Target, a DUF86 domain-containing protein from Eubacteriales: MTRNARLYLYDILESIEKIQQYTTNLTFEDFVANNMAVDTVVRNFEIIGEAAKHIPDDIQSKYSEVPWFEMKGLRNIMVHEYFRVDLKIVWKTARESLPALLSMIKRIIADR

Starting minibinder: MTEEERVRRENREFMERMAALAKKRRGNKVALVWIDLNVGTHKEQFKAAVEIARERERERERER

Structure prediction before any mutation:
């Protein structure tokens, strides 16, 4: 794995951890009522999407269980259609999907 | 082409792509949640794309 690919994987990892930091010990209602938490979480999903664009194709092919394409698509929605973002699904992704994704990213970093 | 027409076309194509990905991602809970995230508030457009894809599959099976 190239040095640049490793840096982008760490960017993804760090953004996942920040999303978890800003959603831990909240209820969904607390999250929606806290504009700073919502904005921070959405921004870090955008960062994940942008970083995913820079992950080499050979890594994406080898670890195809990671939703690379879906991650990349998210930046476009968050930047251009943020009024249409469904915060229930943002919350669900943050609380229920990101722990597994974090483990997958850590494994990629460890394998290389 | 107007900006509205371009956006509608891009949204339709995006939902078709998400429907195809949902088929490929069957059984992958992590990926399916991310597909839901991309679909967002456009759930009815996505459901329509999924049904179109299912009907095309049924037609291909009948023609074999």
């Amino acid at each position: 794995m190239t040095r640049n690919a490793r840096l982008y994987l760490y960017d993804i990892l760090e953004s996942i951890e920040k999303i978890q930091q800003y959603t831990t010990n909240l209820t969904f209602e607390d999250f929606v009522a806290n504009n700073m938490a919502v904005d921070t979480v959405v921004r870090n999903f955008e960062i994940i999407g942008e970083a995913a664009k820079h992950i080499p194709d050979d890594i994406q092919s080898k670890y195809s269980e990671v939703p690379w394409f879906e991650m990349k698509g998210l930046r476009n929605i968050m930047v251009h259609e943020y009024f249409r973002v469904d915060l229930k699904i943002v919350w669900k992704t943050a609380r229920e999907s990101l722990p597994a994704l974090l483990s997958m990213i850590k494994r990629i970093i460890a394998d290389r | 082409m107007t900006e509205e027409e371009r956006v509608r076309r891009e949204n339709r194509e995006f939902m078709e792509r998400m429907a195809a990905l949902a088929k490929k991602r069957r059984g992958n809970k992590v990926a399916l949640v991310w597909i839901d995230l991309n679909v967002g508030t456009h759930k009815e457009q996505f459901k329509a794309a999924v049904e179109i894809a299912r009907e095309r599959e049924r037609e291909r099976e009948r023609e074999r």

Every structure and effect described here is a prediction, and none rests on a binding measurement.

The first candidate, I35F, is a poorer predicted binder than the starting design, which stays the template for further mutations. I35, in the binder's second helix, lies against target E70. With phenylalanine there, the complex cannot be modelled reliably, perhaps because the ring needs more room than the site offers.

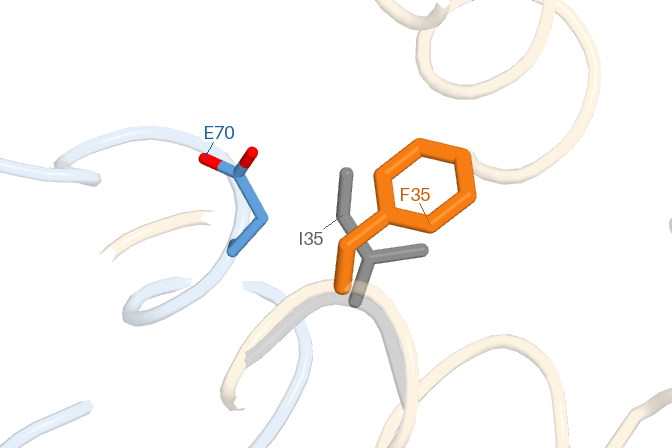
I35F beside target E70, with the old side chain gray, the new one orange and target residues blue. In every panel, a dashed line is a polar contact in that particular model; the text counts only contacts that most of the models share.

With T41L, predicted affinity rises. On helix 2, threonine hydrogen-bonds to the backbone of target R84 and touches R84 and D86; leucine instead meets target I77 and V85. Binder M18 loses its contact with target F69. The new hydrophobic packing seems to outweigh these losses in this setting, and the candidate becomes the template.

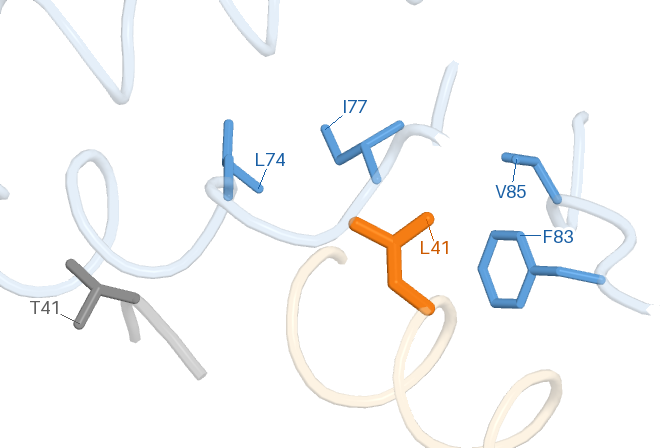
T41L among target L74, I77, F83 and V85, with the old binder laid onto the new pose.

L21F makes a far poorer predicted binder. In helix 1, leucine rests against target F69 and E70, whereas the phenylalanine candidate has no dependable placement on the target. A rigid ring may fit badly here even beside an aromatic neighbour. L21 stays.

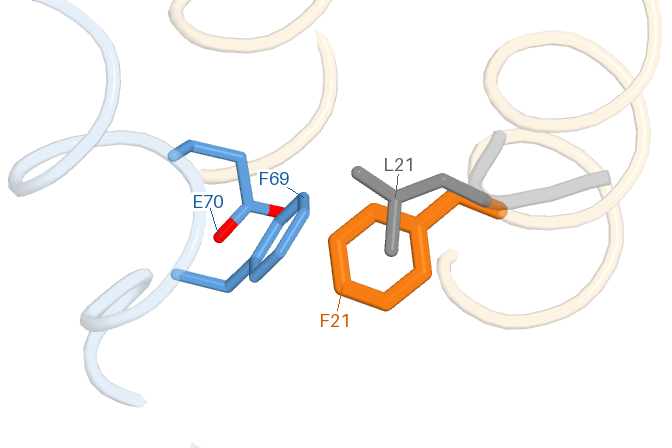
L21F next to target F69 and E70.

Predicted affinity rises with Q45N. The glutamine, on helix 2, has no lasting contact, but asparagine hydrogen-bonds to the backbone of target I77 and lies against H80. Being one methylene shorter probably puts the amide where the backbone can use it. Elsewhere, binder L41 leaves target V85, and binder E44 comes near the similarly charged target D86. The template now carries T41L and Q45N.

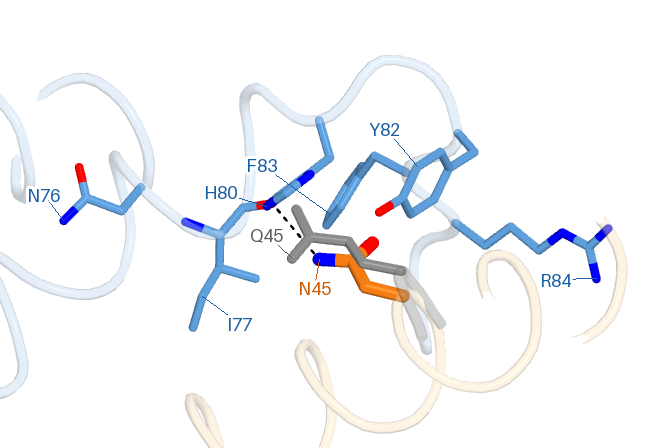
Q45N with target N76, I77, H80, Y82, F83 and R84.

Next is R25I, and predicted affinity falls sharply. From helix 1, arginine makes a salt bridge with target E70 and a hydrogen bond to the backbone of target S64. An isoleucine side chain can form neither, which may be why no convincing complex emerges. The template keeps R25.

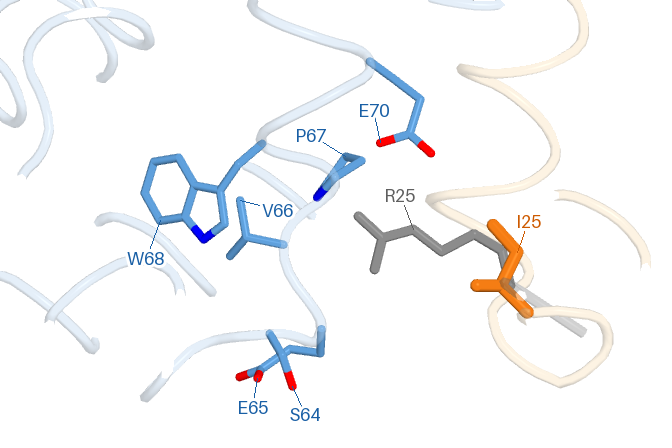
R25I near target S64 through W68 and E70.

The N45V candidate is a much poorer predicted binder and is set aside. Valine touches target F83 but gives up the hydrogen bond to I77 and the contact with H80. Among other shifts, binder D36 loses a salt bridge with target K92. Taken with the glutamine result, this suggests that position 45 needs both a polar group and the proper reach.

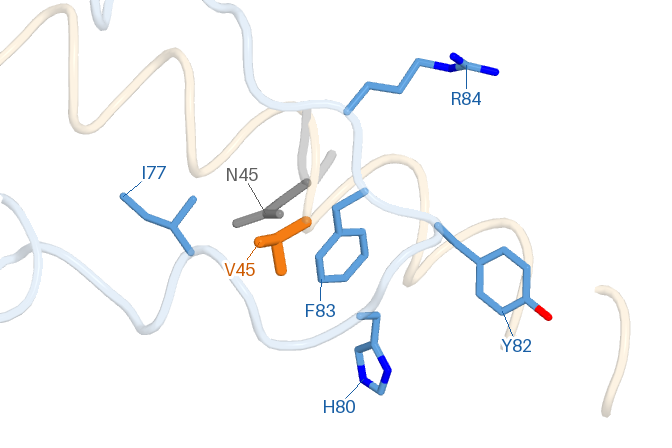
N45V with target I77, H80, Y82, F83 and R84.

A48L lowers predicted affinity. The helix 2 alanine only grazes target Y82 and R84, while leucine settles against Y82. The added packing does not explain the decline, and the template keeps alanine.

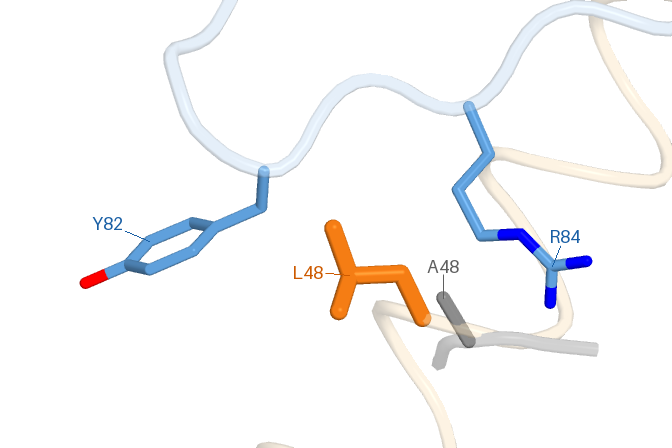
A48L beside target Y82 and R84.

V33K also gives a poorer predicted binder. Valine, on helix 2, sits against target T93 and S97; lysine keeps both and adds a salt bridge with target E96. However, binder W34 loses contact with target T93, and the bridge from binder D36 to target K92 breaks. The new ion pair may not repay the disturbance around it, so V33 stays.

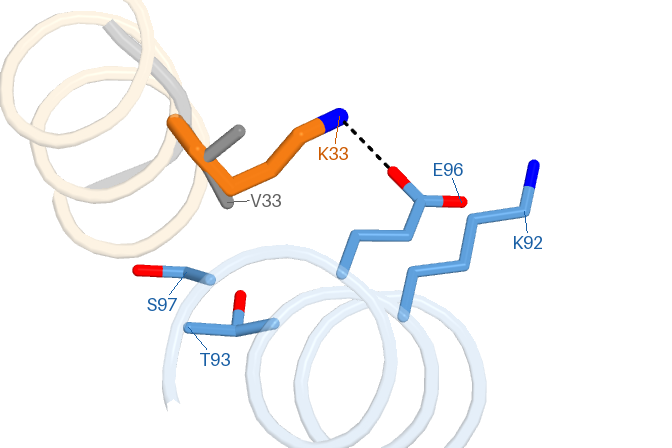
V33K among target K92, T93, E96 and S97.

With N28H, predicted affinity falls steeply. From the loop between the binder's helices, asparagine hydrogen-bonds to the backbone of target E65, but histidine finds no stable partner. Binder R25 also loses its bond to target S64, and binder D36 and L41 lose target K92 and I77, respectively. The small amide, which is retained, plausibly helps seat the whole binder.

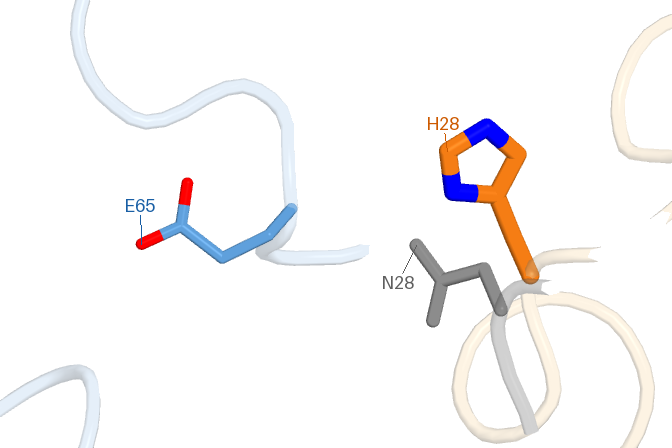
N28H next to target E65.

L37Y is a poorer predicted binder than the template and is dropped. Leucine reaches from helix 2 into a largely hydrophobic patch of target F45, L74, I89, V90 and T93. Tyrosine keeps all but I89, yet its bulk or its hydroxyl may be hard to accommodate there.

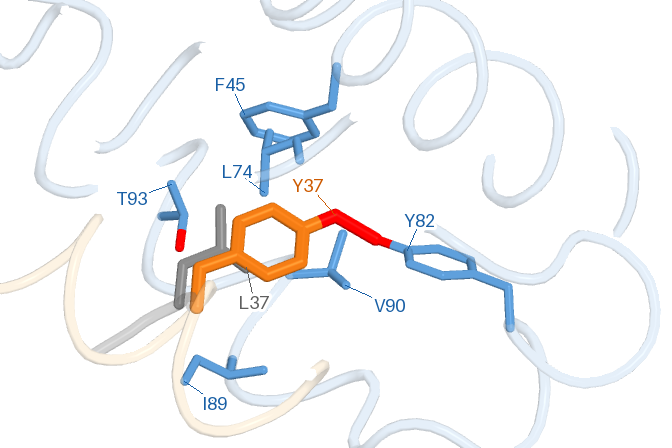
L37Y with target F45, L74, Y82, I89, V90 and T93.

At the same position, L37A raises predicted affinity. Alanine retains only target T93, but binder N38 gains a hydrogen bond to the backbone of target L74, and binder F14 and V33 pick up target I77 and E96, respectively. Some other contacts go, including the bridge from binder D36 to target K92. A small residue may let the helix seat more favorably, which would also fit the tyrosine result. L37A joins T41L and Q45N in the template.

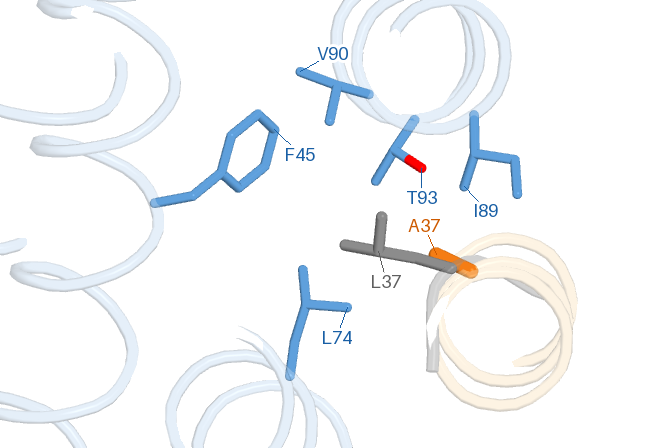
L37A facing target F45, L74, I89, V90 and T93.

E51W leaves predicted affinity about the same. Neither glutamate nor tryptophan holds a steady contact from this part of helix 2, so the large ring apparently has nothing to contribute. The mutation is not carried forward.

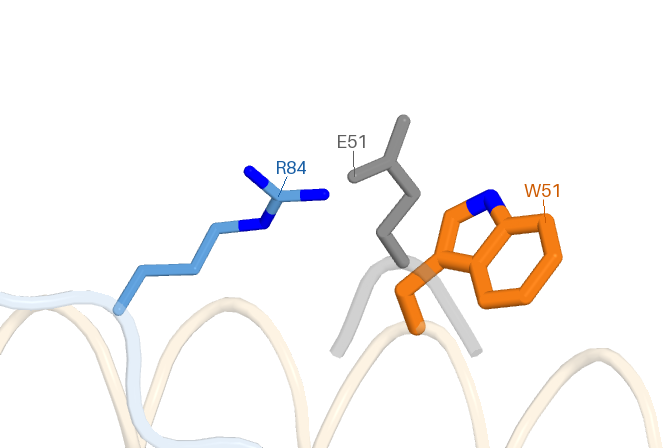
E51W shown with target R84.

R25E yields a far poorer predicted binder, and the template is unchanged. Arginine here hydrogen-bonds to the backbones of target S64 and V66 and pairs with E70; with glutamate, no trustworthy pose is found. Like isoleucine, glutamate lacks the donor groups and positive charge, and it may also repel E70.

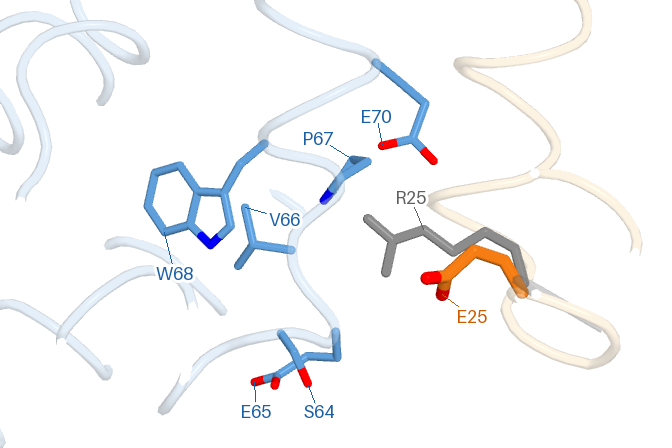
R25E laid onto the earlier design's pose, near target S64 through W68 and E70.

Predicted affinity holds roughly steady with V33E. Valine's packing against target T93, E96 and S97 gives way to a hydrogen bond with S97, while binder W34 loses its own bond to that serine and gains contact with target L98. This looks like an even trade, and V33 remains.

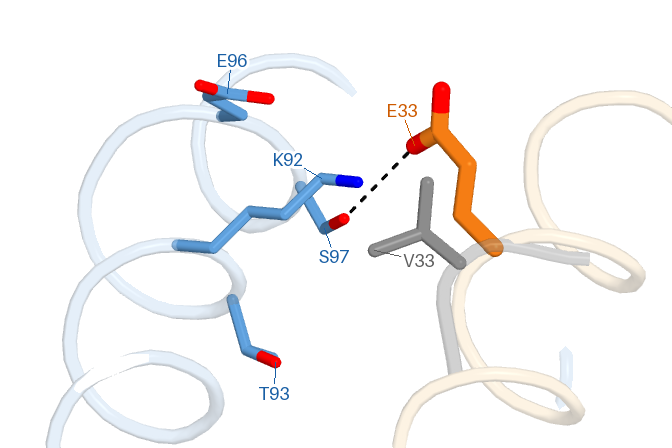
V33E among target K92, T93, E96 and S97.

The reversion L41T makes little difference to predicted affinity. Leucine now touches target L74, M78, F83, D86 and I89, whereas threonine touches L74, I77 and F83, and binder A37 and H42 gain packing nearby. Leucine's earlier advantage thus seems to depend on its surroundings, which have since changed at positions 37 and 45. The template keeps L41.

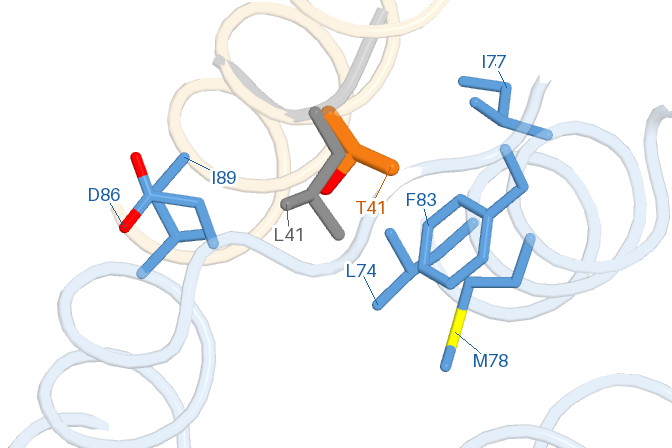
L41T with target L74, I77, M78, F83, D86 and I89.

E44R is neither a better nor a poorer predicted binder. On helix 2, it removes a negative charge close to target D86 and adds a hydrogen bond to the backbone of target R84. Binder L41 and N45 both lose target F83, however, and N45 also loses H80, possibly cancelling the benefit. E44 stays.

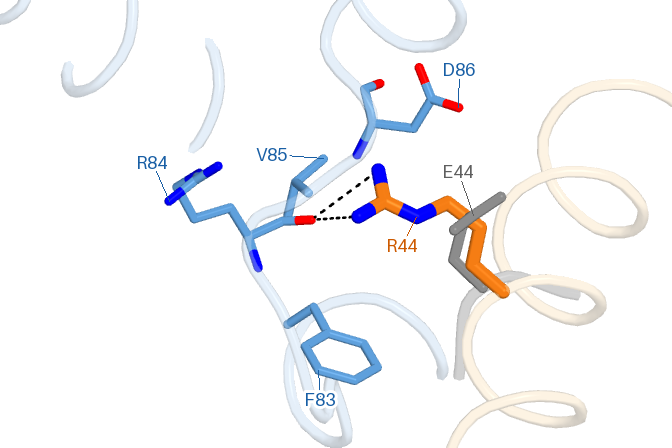
E44R beside target F83, R84, V85 and D86.

With A49L, predicted affinity is essentially unchanged. Alanine on helix 2 just brushes target Y82, and leucine lies against both H80 and Y82. Extra contact with this target loop appears to be worth little, and the mutation is not adopted.

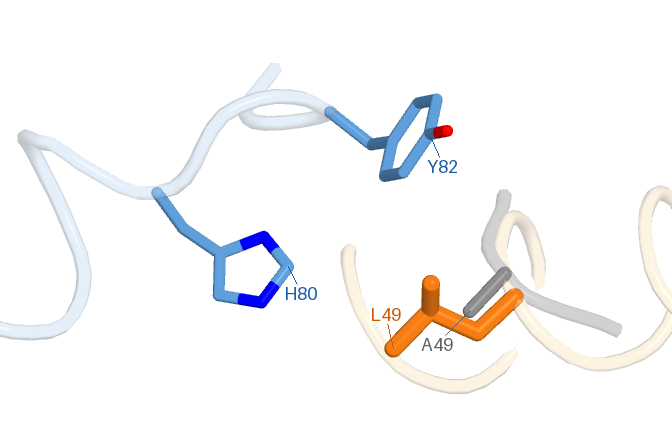
A49L next to target H80 and Y82.

L21R is about as good a predicted binder as the template, which keeps leucine. Arginine still touches target F69 and forms a salt bridge with E70, but binder R25 loses its own bridge to E70, so the pairing simply changes hands. A flexible chain seems to be tolerated where the phenylalanine ring is not.

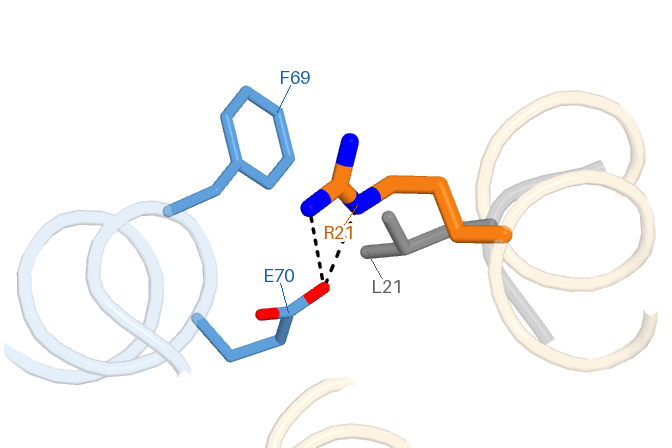
L21R beside target F69 and E70.

I35L brings no real change in predicted affinity and is not kept. Leucine makes only glancing contact with target E70, and binder R25 loses its hydrogen bond to target V66. The site appears to accept either aliphatic isomer more readily than phenylalanine.

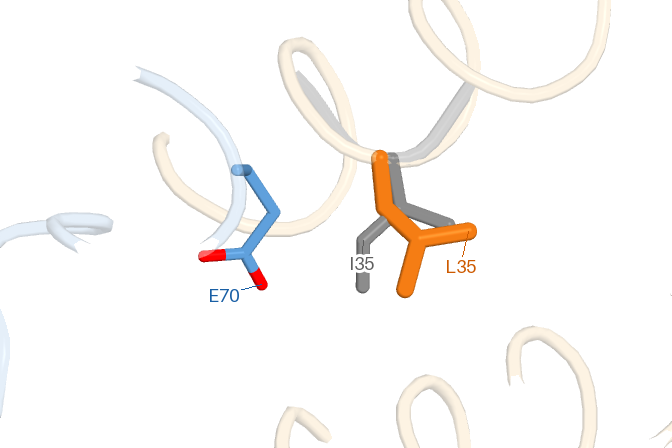
I35L next to target E70.

The best design overall carries L37A, T41L and Q45N, and is a far better predicted binder than the start, with a confidently modelled interface: MTEEERVRRENREFMERMAALAKKRRGNKVALVWIDANVGLHKENFKAAVEIARERERERERER

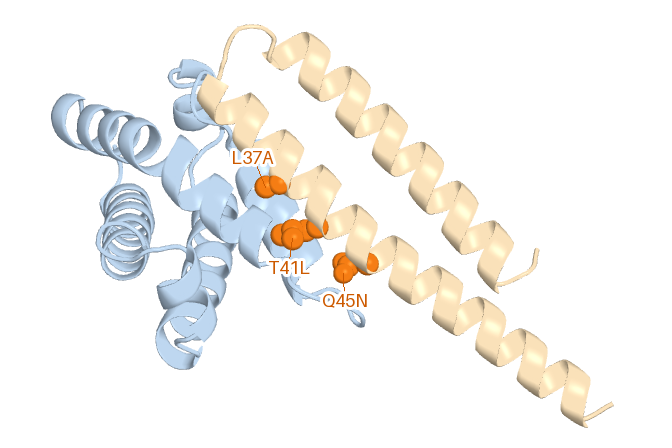
The final complex, with the target pale blue, the binder pale orange and the mutated side chains A37, L41 and N45 as orange spheres.

Against this target, the predictions favor polar side chains placed to meet its backbone. Binder R25 bonds to target S64 and V66 while pairing with E70, binder N28 bonds to target E65, and binder N45 to target I77. Every tested replacement of these residues lowers predicted affinity sharply. In the modelled core, binder W34 packs among target F45, P67, M71, L74 and L101 and bonds to S97, binder N38 bonds to the backbones of target E70 and L74, and binder V30 covers target P67 and M104. These positions are never mutated, so their importance is inferred from contacts alone.

Around them, the predictions favor a small residue at binder position 37, an aliphatic one at 35, and leucine or arginine at 21. Leucine suits 41, though threonine does about as well once A37 and N45 are present. They disfavor phenylalanine at 21 or 35, tyrosine at 37, lysine at 33 and leucine at 48. An added salt bridge or hydrogen bond at 21, 33 or 44 brings no predicted gain, and in each case neighbouring residues give up contacts of their own.